Researcher: The target is a bacterial polymer-forming cytoskeletal protein: MSKALKFTKEQKTNSFLSASVELEGKLTVKGGIRIDGTLNGFLESESTIFLGDTAVINAQIVTKSLVSSGKIKGSIAAEDTVNINYPGSVEGEIKTCNLSIEKDVFFNAKCQLLSPQNNHLPKKKKPKFPRKAIPNRD

The starting nanobody, numbered sequentially, is: QVQLQESGGGLVQAGGSLRLSCAASGTEPDEIADGWYRQAPGKEREFVATIIFFGFIQYADSVKGRFTISRDNAKNTVYLQMNSLKPEDTAVYYCAVRPLRNRKKRYWGQGTQVTVSS

Structure prediction before any mutation:
Amino acid sequence: MSKALKFTKEQKTNSFLSASVELEGKLTVKGGIRIDGTLNGFLESESTIFLGDTAVINAQIVTKSLVSSGKIKGSIAAEDTVNINYPGSVEGEIKTCNLSIEKDVFFNAKCQLLSPQNNHLPKKKKPKFPRKAIPNRD
Amino acid sequence: QVQLQESGGGLVQAGGSLRLSCAASGTEPDEIADGWYRQAPGKEREFVATIIFFGFIQYADSVKGRFTISRDNAKNTVYLQMNSLKPEDTAVYYCAVRPLRNRKKRYWGQGTQVTVSS
């Protein structure tokens, strides 16, 4: 996908925190971010957060979507989706519209599922999606 | 549509207390107010306090230790307890929400006047 260098107006910057990174505090990114390291505190993105299988996140997470194979202790508020993949784990609380959990993950979280906003929308126009060659399994 | 209504404002002497309430008229759980802001005459609207999602709370430095934000989810209501009020707290106070399902918009109430006299 996003090779596409023909983004419309503003290009989003993908961010990456390697497994060697340990961050304490508040991290806010506008675009997508892949985290393989450790974060304690607060994590926010307007797009998708990807947590690799080495990630250790002790935080409140606020995002559009979350795709995680990492270890999460805390809370997750996701506008759209939360996908928890092997060998990931979640302990705490989740609020989102769509939740998907793979087989064999450790999942101990209180969940509140909201109705998707598109159930109320009259007509939709899909925004142009900048596709990136992020480790999207499929 | 999100609709927010503030109440509890009024005139109070310096050192006094007021409790503001913000009721949401809808039934959507993510449309309950998540913050308070204020605007003094001739000034920009400024942040006062937030309480979001699972109880994450932040305050403006100018009100820390004096103001307390709280939430009653059963009543779809957010409160601002204001203690040790000072004349510089005089402003119209607004509640607001950025719903989880639409983080690009912030919705505002109509405001309630708080006046602190010397």

Modeller: All structures and binding effects here are computed predictions, not measurements.

Researcher: The first design is Leu100→Phe + Arg103→Asn, in the binder's CDR3. Leu100 rests against target Ala77, Ala78, Glu79, Lys95 and Leu114, while Arg103 only grazes Glu44, Val62 and Glu79. What happens?

Modeller: The pair is predicted to impair binding, and no reliable pose emerges. The ring may fit leucine's site poorly, though either mutation could be responsible. Neither is kept.

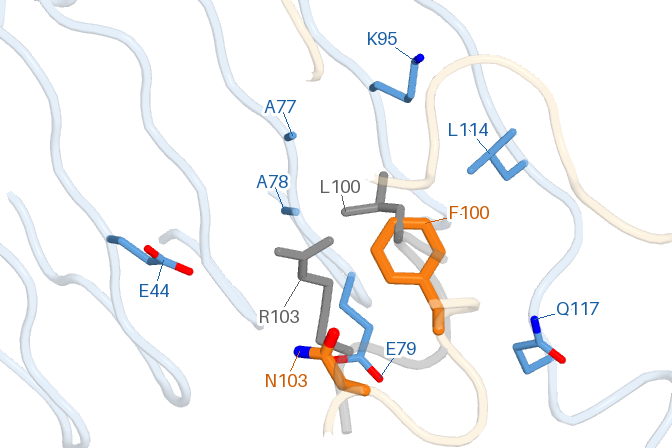
Leu100→Phe + Arg103→Asn overlaid on the earlier pose, with old side chains gray, new ones orange and target residues, including Glu44, Glu79 and Leu114, blue. These views use one predicted model apiece and draw its polar contacts as dashes; the text counts only contacts that most of the models share.

Researcher: What about Asn102→Asp, at a CDR3 residue that just brushes target Glu79?

Modeller: It is predicted to impair binding, leaving the nanobody's placement uncertain. Aspartate probably repels the nearby glutamate. The starting design stays.

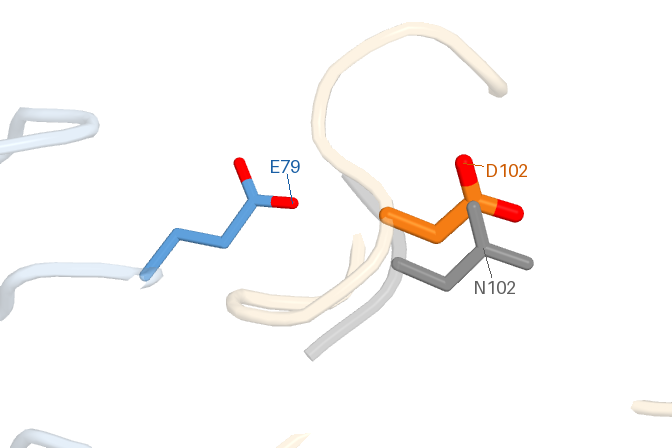
Asn102→Asp beside target Glu79.

Researcher: In CDR2, Phe53 lies against target Val62 and Ala77. How does Phe53→Leu fare?

Modeller: This mutation is predicted to impair binding and is dropped. No dependable pose results, perhaps because leucine covers that hydrophobic patch less well in this setting.

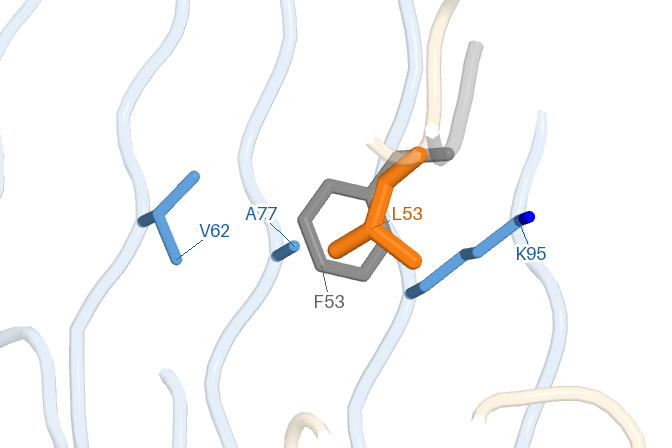
Phe53→Leu near target Val62, Ala77 and Lys95.

Researcher: Next is Phe56→Tyr + Lys104→Arg. Phe56 in CDR2 touches target Phe42 and Gln60, and Lys104 in CDR3 has no lasting contact.

Modeller: Together they are predicted to improve binding, giving the best design so far. Tyr56 preserves the ring's contacts, and Arg104 forms a salt bridge with target Glu79. That bridge plausibly helps, but the two effects cannot be separated.

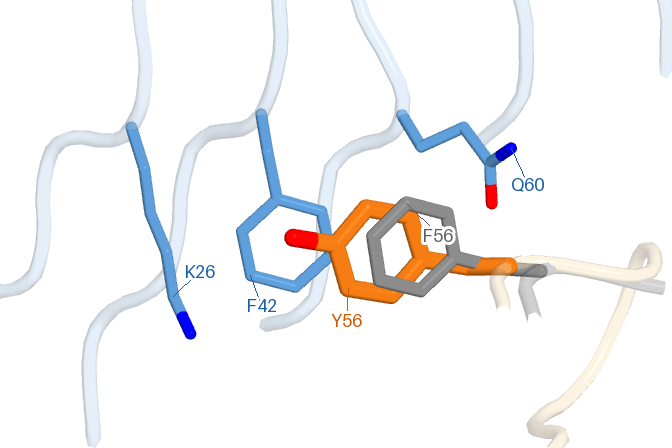
Phe56→Tyr with target Lys26, Phe42 and Gln60.

Researcher: Building on that, what does Asp30→Glu + Tyr56→Val do? Asp30 in CDR1 contacts target Leu114, and Tyr56 meets Phe42 and Gln60.

Modeller: It is predicted to impair binding severely, with no convincing pose, so both mutations are discarded. Valine may be too short to replace the ring, although the longer acid could also contribute.

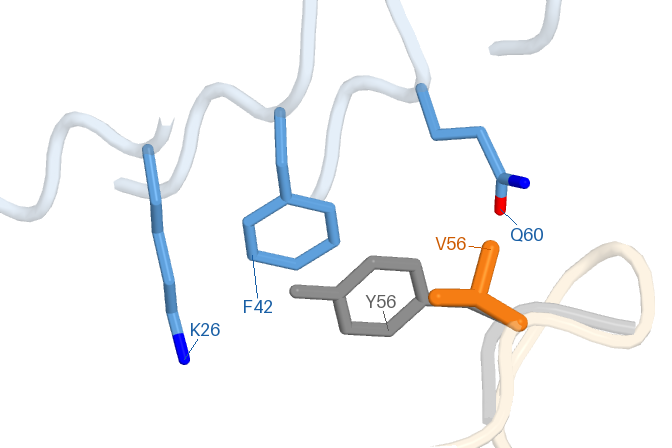
Tyr56→Val overlaid on the earlier pose, near target Lys26, Phe42 and Gln60.

Researcher: And Phe53→Leu with Tyr56 and Arg104 present? Phe53 still touches target Val62 and Ala77.

Modeller: Here it is predicted to impair binding greatly, and Phe53 stays. The pose is again uncertain, suggesting that this arrangement depends on the larger side chain.

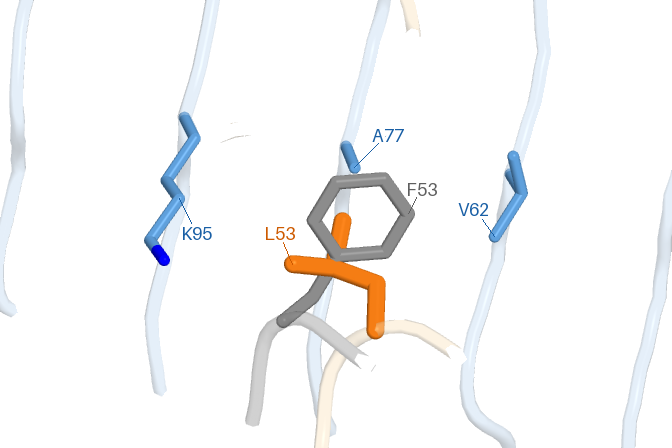
Phe53→Leu beside target Val62, Ala77 and Lys95.

Researcher: Consider Phe54→Gly + Pro99→Leu. Phe54 in CDR2 covers target Ser75, Ile76, Ala77, Glu93, Ile94 and Lys95. Pro99 in CDR3 has no consistent partner.

Modeller: The combination is predicted to improve binding and becomes the best design so far. The pose shifts, and the binder's backbone gains hydrogen bonds: Gly54 to target Gln60, Phe53 to Ser75, and both Pro29 and Glu31 to Lys95. Binder Asp30 loses its packing against Leu114, Phe53 leaves Val62, and Arg104 gives up its bridge to Glu79.

Removing the ring may let the backbone approach the target's strands. Leu99 makes no stable contact, but replacing proline could reshape CDR3, so neither mutation gets sole credit.

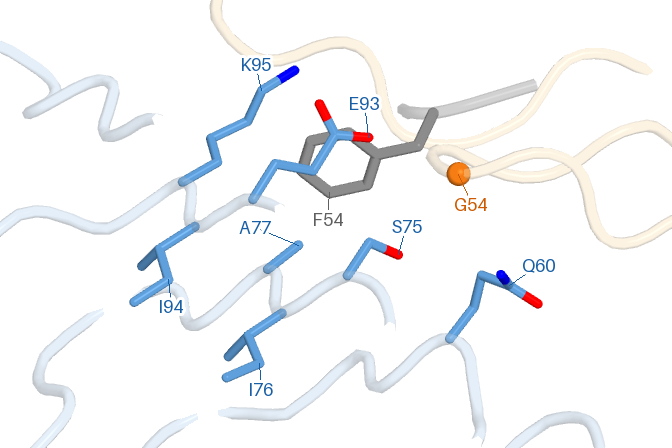
Phe54→Gly with target Gln60, Ser75 to Ala77 and Glu93 to Lys95.

Researcher: From that design, what about Gly55→His? This CDR2 glycine only skims target Gln60.

Modeller: Histidine is predicted to impair binding and is not retained. It packs against target Gln60, as Phe53 now does, and binder Ile32 reaches Val62. However, Phe53 leaves target Glu93, and the backbone hydrogen bonds to Ser75 and Gln60 disappear. The added packing apparently fails to compensate.

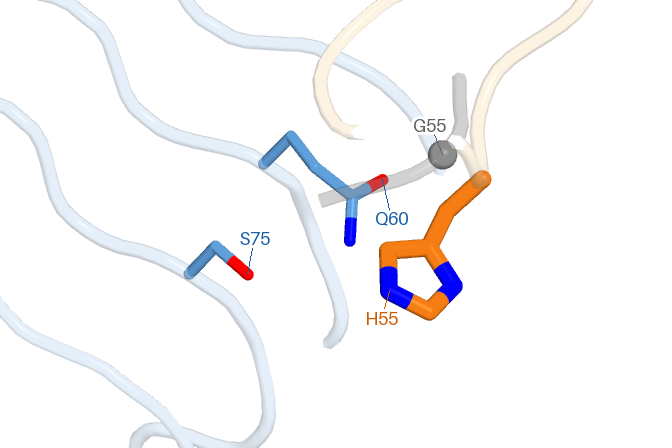
Gly55→His near target Gln60 and Ser75.

Researcher: What does Arg103→Asn do alone? The arginine now forms salt bridges with target Glu44 and Glu79, hydrogen-bonds to the Ser45 backbone and lies along Val62 and Thr63.

Modeller: It is predicted to impair binding sharply, and no trustworthy pose remains. Asparagine lacks the charge and reach to span both glutamates, which likely explains the loss. Arg103 stays.

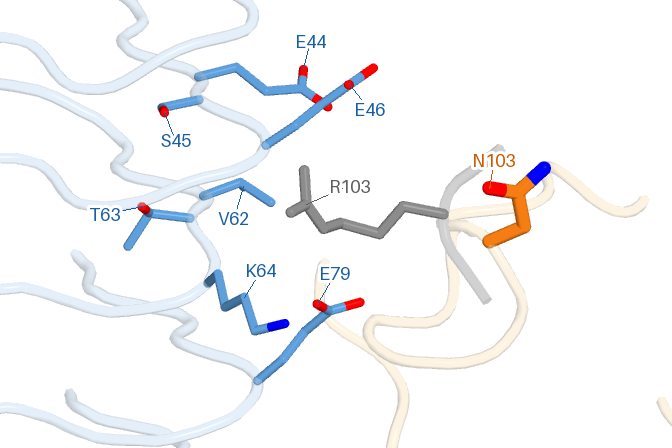
Arg103→Asn among target Glu44, Ser45, Val62, Thr63 and Glu79.

Researcher: Now take Asp30→Phe + Arg101→Ser. Asp30 grazes target Leu114 and Gln117. Arg101 in CDR3 contacts target Glu79, Cys97, Leu114 and Gln117 and hydrogen-bonds to the Ser115 backbone.

Modeller: These are predicted to impair binding strongly and are set aside. Ser101 hardly reaches target Glu79, and Phe30 only brushes Lys95 and Asn119. Losing arginine's broad contact is a plausible cause, though it is not isolated here.

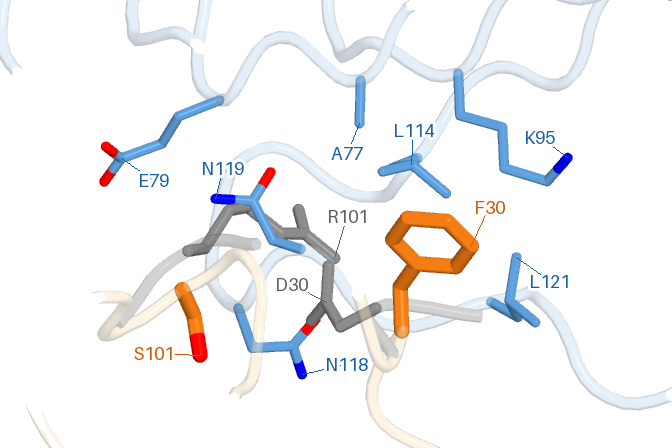
Asp30→Phe + Arg101→Ser near target Glu79, Lys95, Leu114 and Asn119.

Researcher: How about Tyr56→Gln + Leu100→Met? Tyr56 sits against target Gly41, Phe42 and Gln60, and Leu100 against Ala77, Ala78, Glu79 and Lys95.

Modeller: That pair is predicted to impair binding heavily, without a settled pose, and is rejected. Both replacements are more flexible and may pack less snugly, but their shares are unknown.

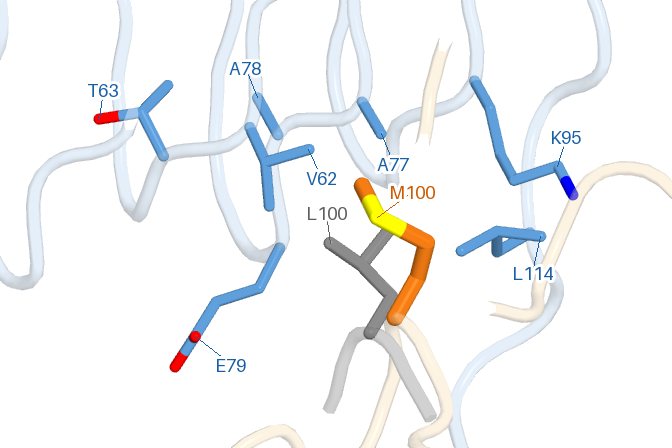
Leu100→Met overlaid on the earlier pose, by target Ala77, Ala78, Glu79 and Lys95.

Researcher: And Arg98→Gln + Arg103→Asn? Both CDR3 arginines form salt bridges with target Glu44, and Arg103 also engages Glu79, Ser45, Val62 and Thr63.

Modeller: Replacing them is predicted to impair binding severely, so both stay. No clear pose is found, plausibly because the charge pairing is gone. Arg103→Asn is already very damaging alone, so this says little about Arg98.

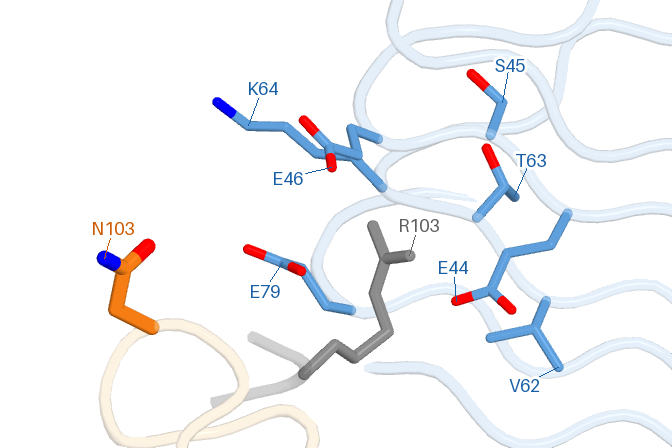
Arg103→Asn overlaid on the earlier pose, with target Glu44, Ser45, Val62 and Glu79.

Researcher: What about Arg101→Tyr, where arginine touches target Glu79, Cys97, Leu114, Gln117 and the Ser115 backbone?

Modeller: Tyrosine is predicted to impair binding and is not adopted. It keeps the first three contacts but loses Gln117 and the Ser115 hydrogen bond, while binder Leu100 leaves target Lys95. Bulk alone seems an incomplete substitute for arginine's polar tip.

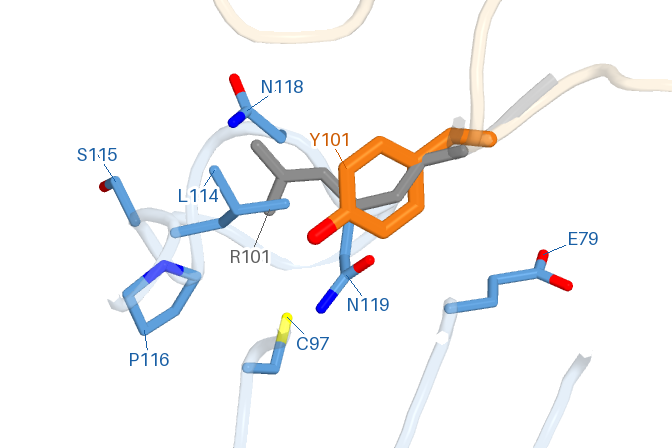
Arg101→Tyr beside target Glu79, Cys97, Leu114 and Ser115.

Researcher: Next comes Ile32→Ala + Ile52→Lys. Ile32 in CDR1 lightly touches target Val62 and Ala77, and Ile52 in CDR2 leans on Phe42.

Modeller: The two are predicted to impair binding greatly, leave no reliable pose and are dropped. A charge beside target Phe42 may be costly, as may the smaller hydrophobic surface of alanine.

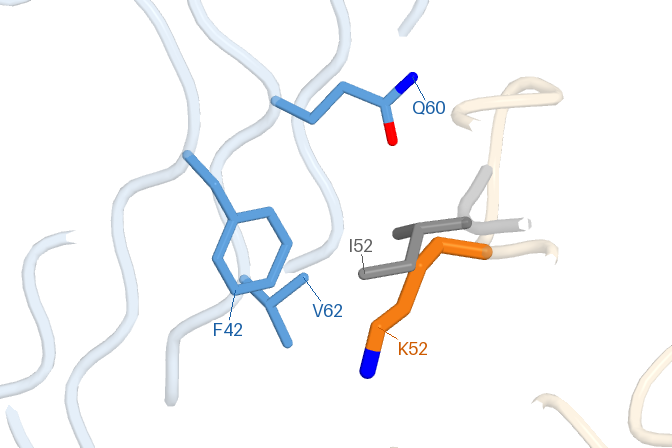
Ile52→Lys near target Phe42, Gln60 and Val62.

Researcher: What does Arg98→Tyr do by itself? The arginine pairs with target Glu44.

Modeller: It is predicted to impair binding strongly, with the pose unresolved. A neutral ring cannot form the salt bridge, which suggests that this charge matters in its own right. Arg98 is retained.

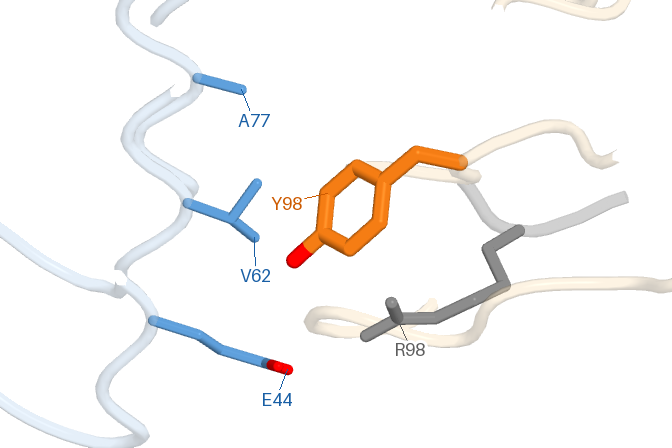
Arg98→Tyr with target Glu44, Val62 and Ala77.

Researcher: And Phe53→Trp + Arg103→Lys? Phe53 contacts target Ser75, Ala77, Glu93 and Lys95, with a backbone hydrogen bond to Ser75. Arg103 still spans target Glu44 and Glu79 and meets Ser45, Val62 and Thr63.

Modeller: This is predicted to impair binding and is not carried forward. Trp53 keeps the old contacts and adds target Ile76 and Ile94, but Lys103 holds only Val62 and Glu79. Lysine probably cannot reproduce arginine's network, though tryptophan might carry its own cost.

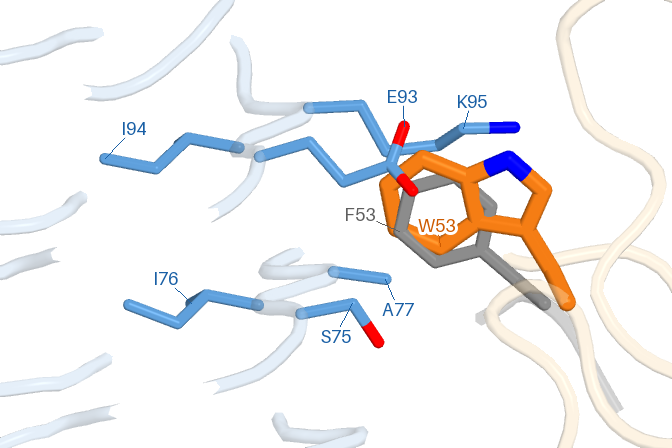
Phe53→Trp against target Ser75 to Ala77 and Glu93 to Lys95.

Researcher: What of Asp30→Pro + Arg101→Leu? Asp30 skims target Leu114 and Gln117, while Arg101 contacts both, plus Glu79, Cys97 and the Ser115 backbone.

Modeller: They are predicted to impair binding sharply, with no credible pose, and neither is kept. Leucine's side chain cannot hydrogen-bond, and proline may distort CDR1. Either could account for the result.

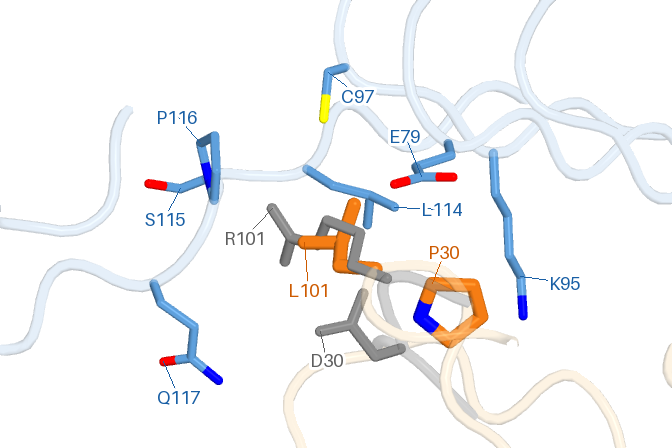
Asp30→Pro + Arg101→Leu near target Glu79, Cys97, Leu114, Ser115 and Gln117.

Researcher: How does Phe53→Leu fare with Gly54 and Leu99 present? Here Phe53 touches target Ser75, Ala77, Glu93 and Lys95, and its backbone bonds to Ser75.

Modeller: This time it is predicted to improve binding, and it is kept. Leu53 packs against target Gln60, Val62, Ser75 and Ala77, and takes over from Gly54 in hydrogen-bonding to Gln60 through its backbone. Binder Ile32 gains target Val62, while Gln58 loses a hydrogen bond to Lys26 and Leu100 leaves Lys95. The shifted pose probably lets leucine settle where it previously could not.

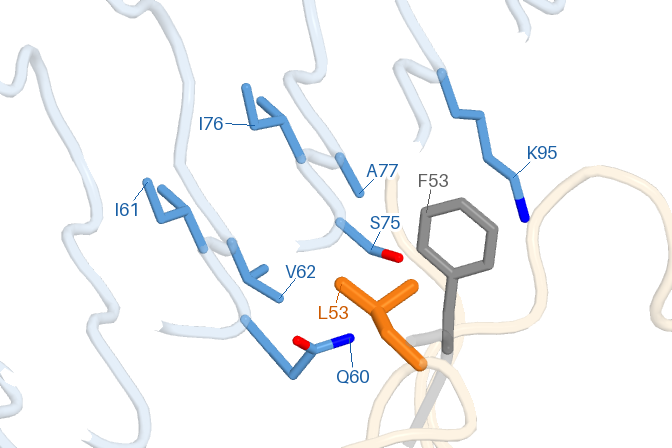
Phe53→Leu among target Gln60, Val62, Ser75 and Ala77.

Researcher: Which design is best overall?

Modeller: The one carrying Phe53→Leu + Phe54→Gly + Phe56→Tyr + Pro99→Leu + Lys104→Arg. Together these are predicted to improve binding greatly over the start, with a confidently modelled interface. Its sequence is: QVQLQESGGGLVQAGGSLRLSCAASGTEPDEIADGWYRQAPGKEREFVATIILGGYIQYADSVKGRFTISRDNAKNTVYLQMNSLKPEDTAVYYCAVRLLRNRRKRYWGQGTQVTVSS

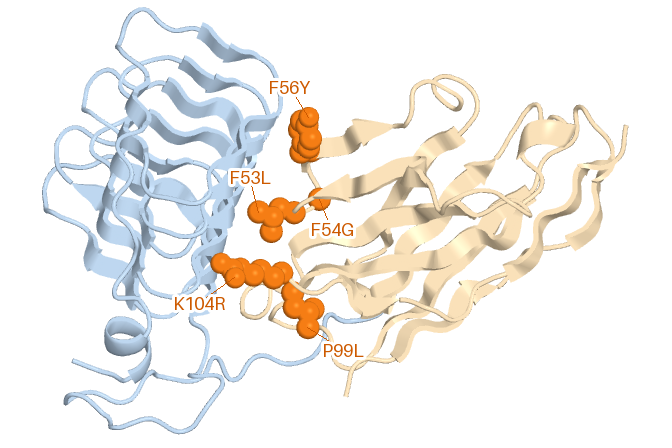
The final complex, with the target pale blue, the binder pale orange and the changed side chains as orange spheres.

Researcher: What does this target want from a binder?

Modeller: The predictions favor CDR3 arginines facing the target's acidic patch: Arg98 at Glu44, Arg103 spanning Glu44 and Glu79, and Arg104 at Glu46. Arg101 adds a long side chain that lies along target Leu114 and bonds to the Ser115 backbone.

They also favor hydrophobic packing across the strands, with binder Ile52 and an aromatic residue at 56 against target Phe42, Ile32 and Leu53 against Val62, and Leu100 against Ala77 and Ala78. Backbone hydrogen bonds tie binder Pro29 and Glu31 to target Lys95, and Leu53 to Gln60. Leucine at 53 is favored only once Gly54 and Leu99 are present.

In the binder, the predictions argue against replacing arginine at 98, 101 or 103, placing an acid at 102 or adding bulk at 55. Less certainly, because those mutations come in pairs, they disfavor a charge at 52, losing the ring at 56 and replacing Leu100.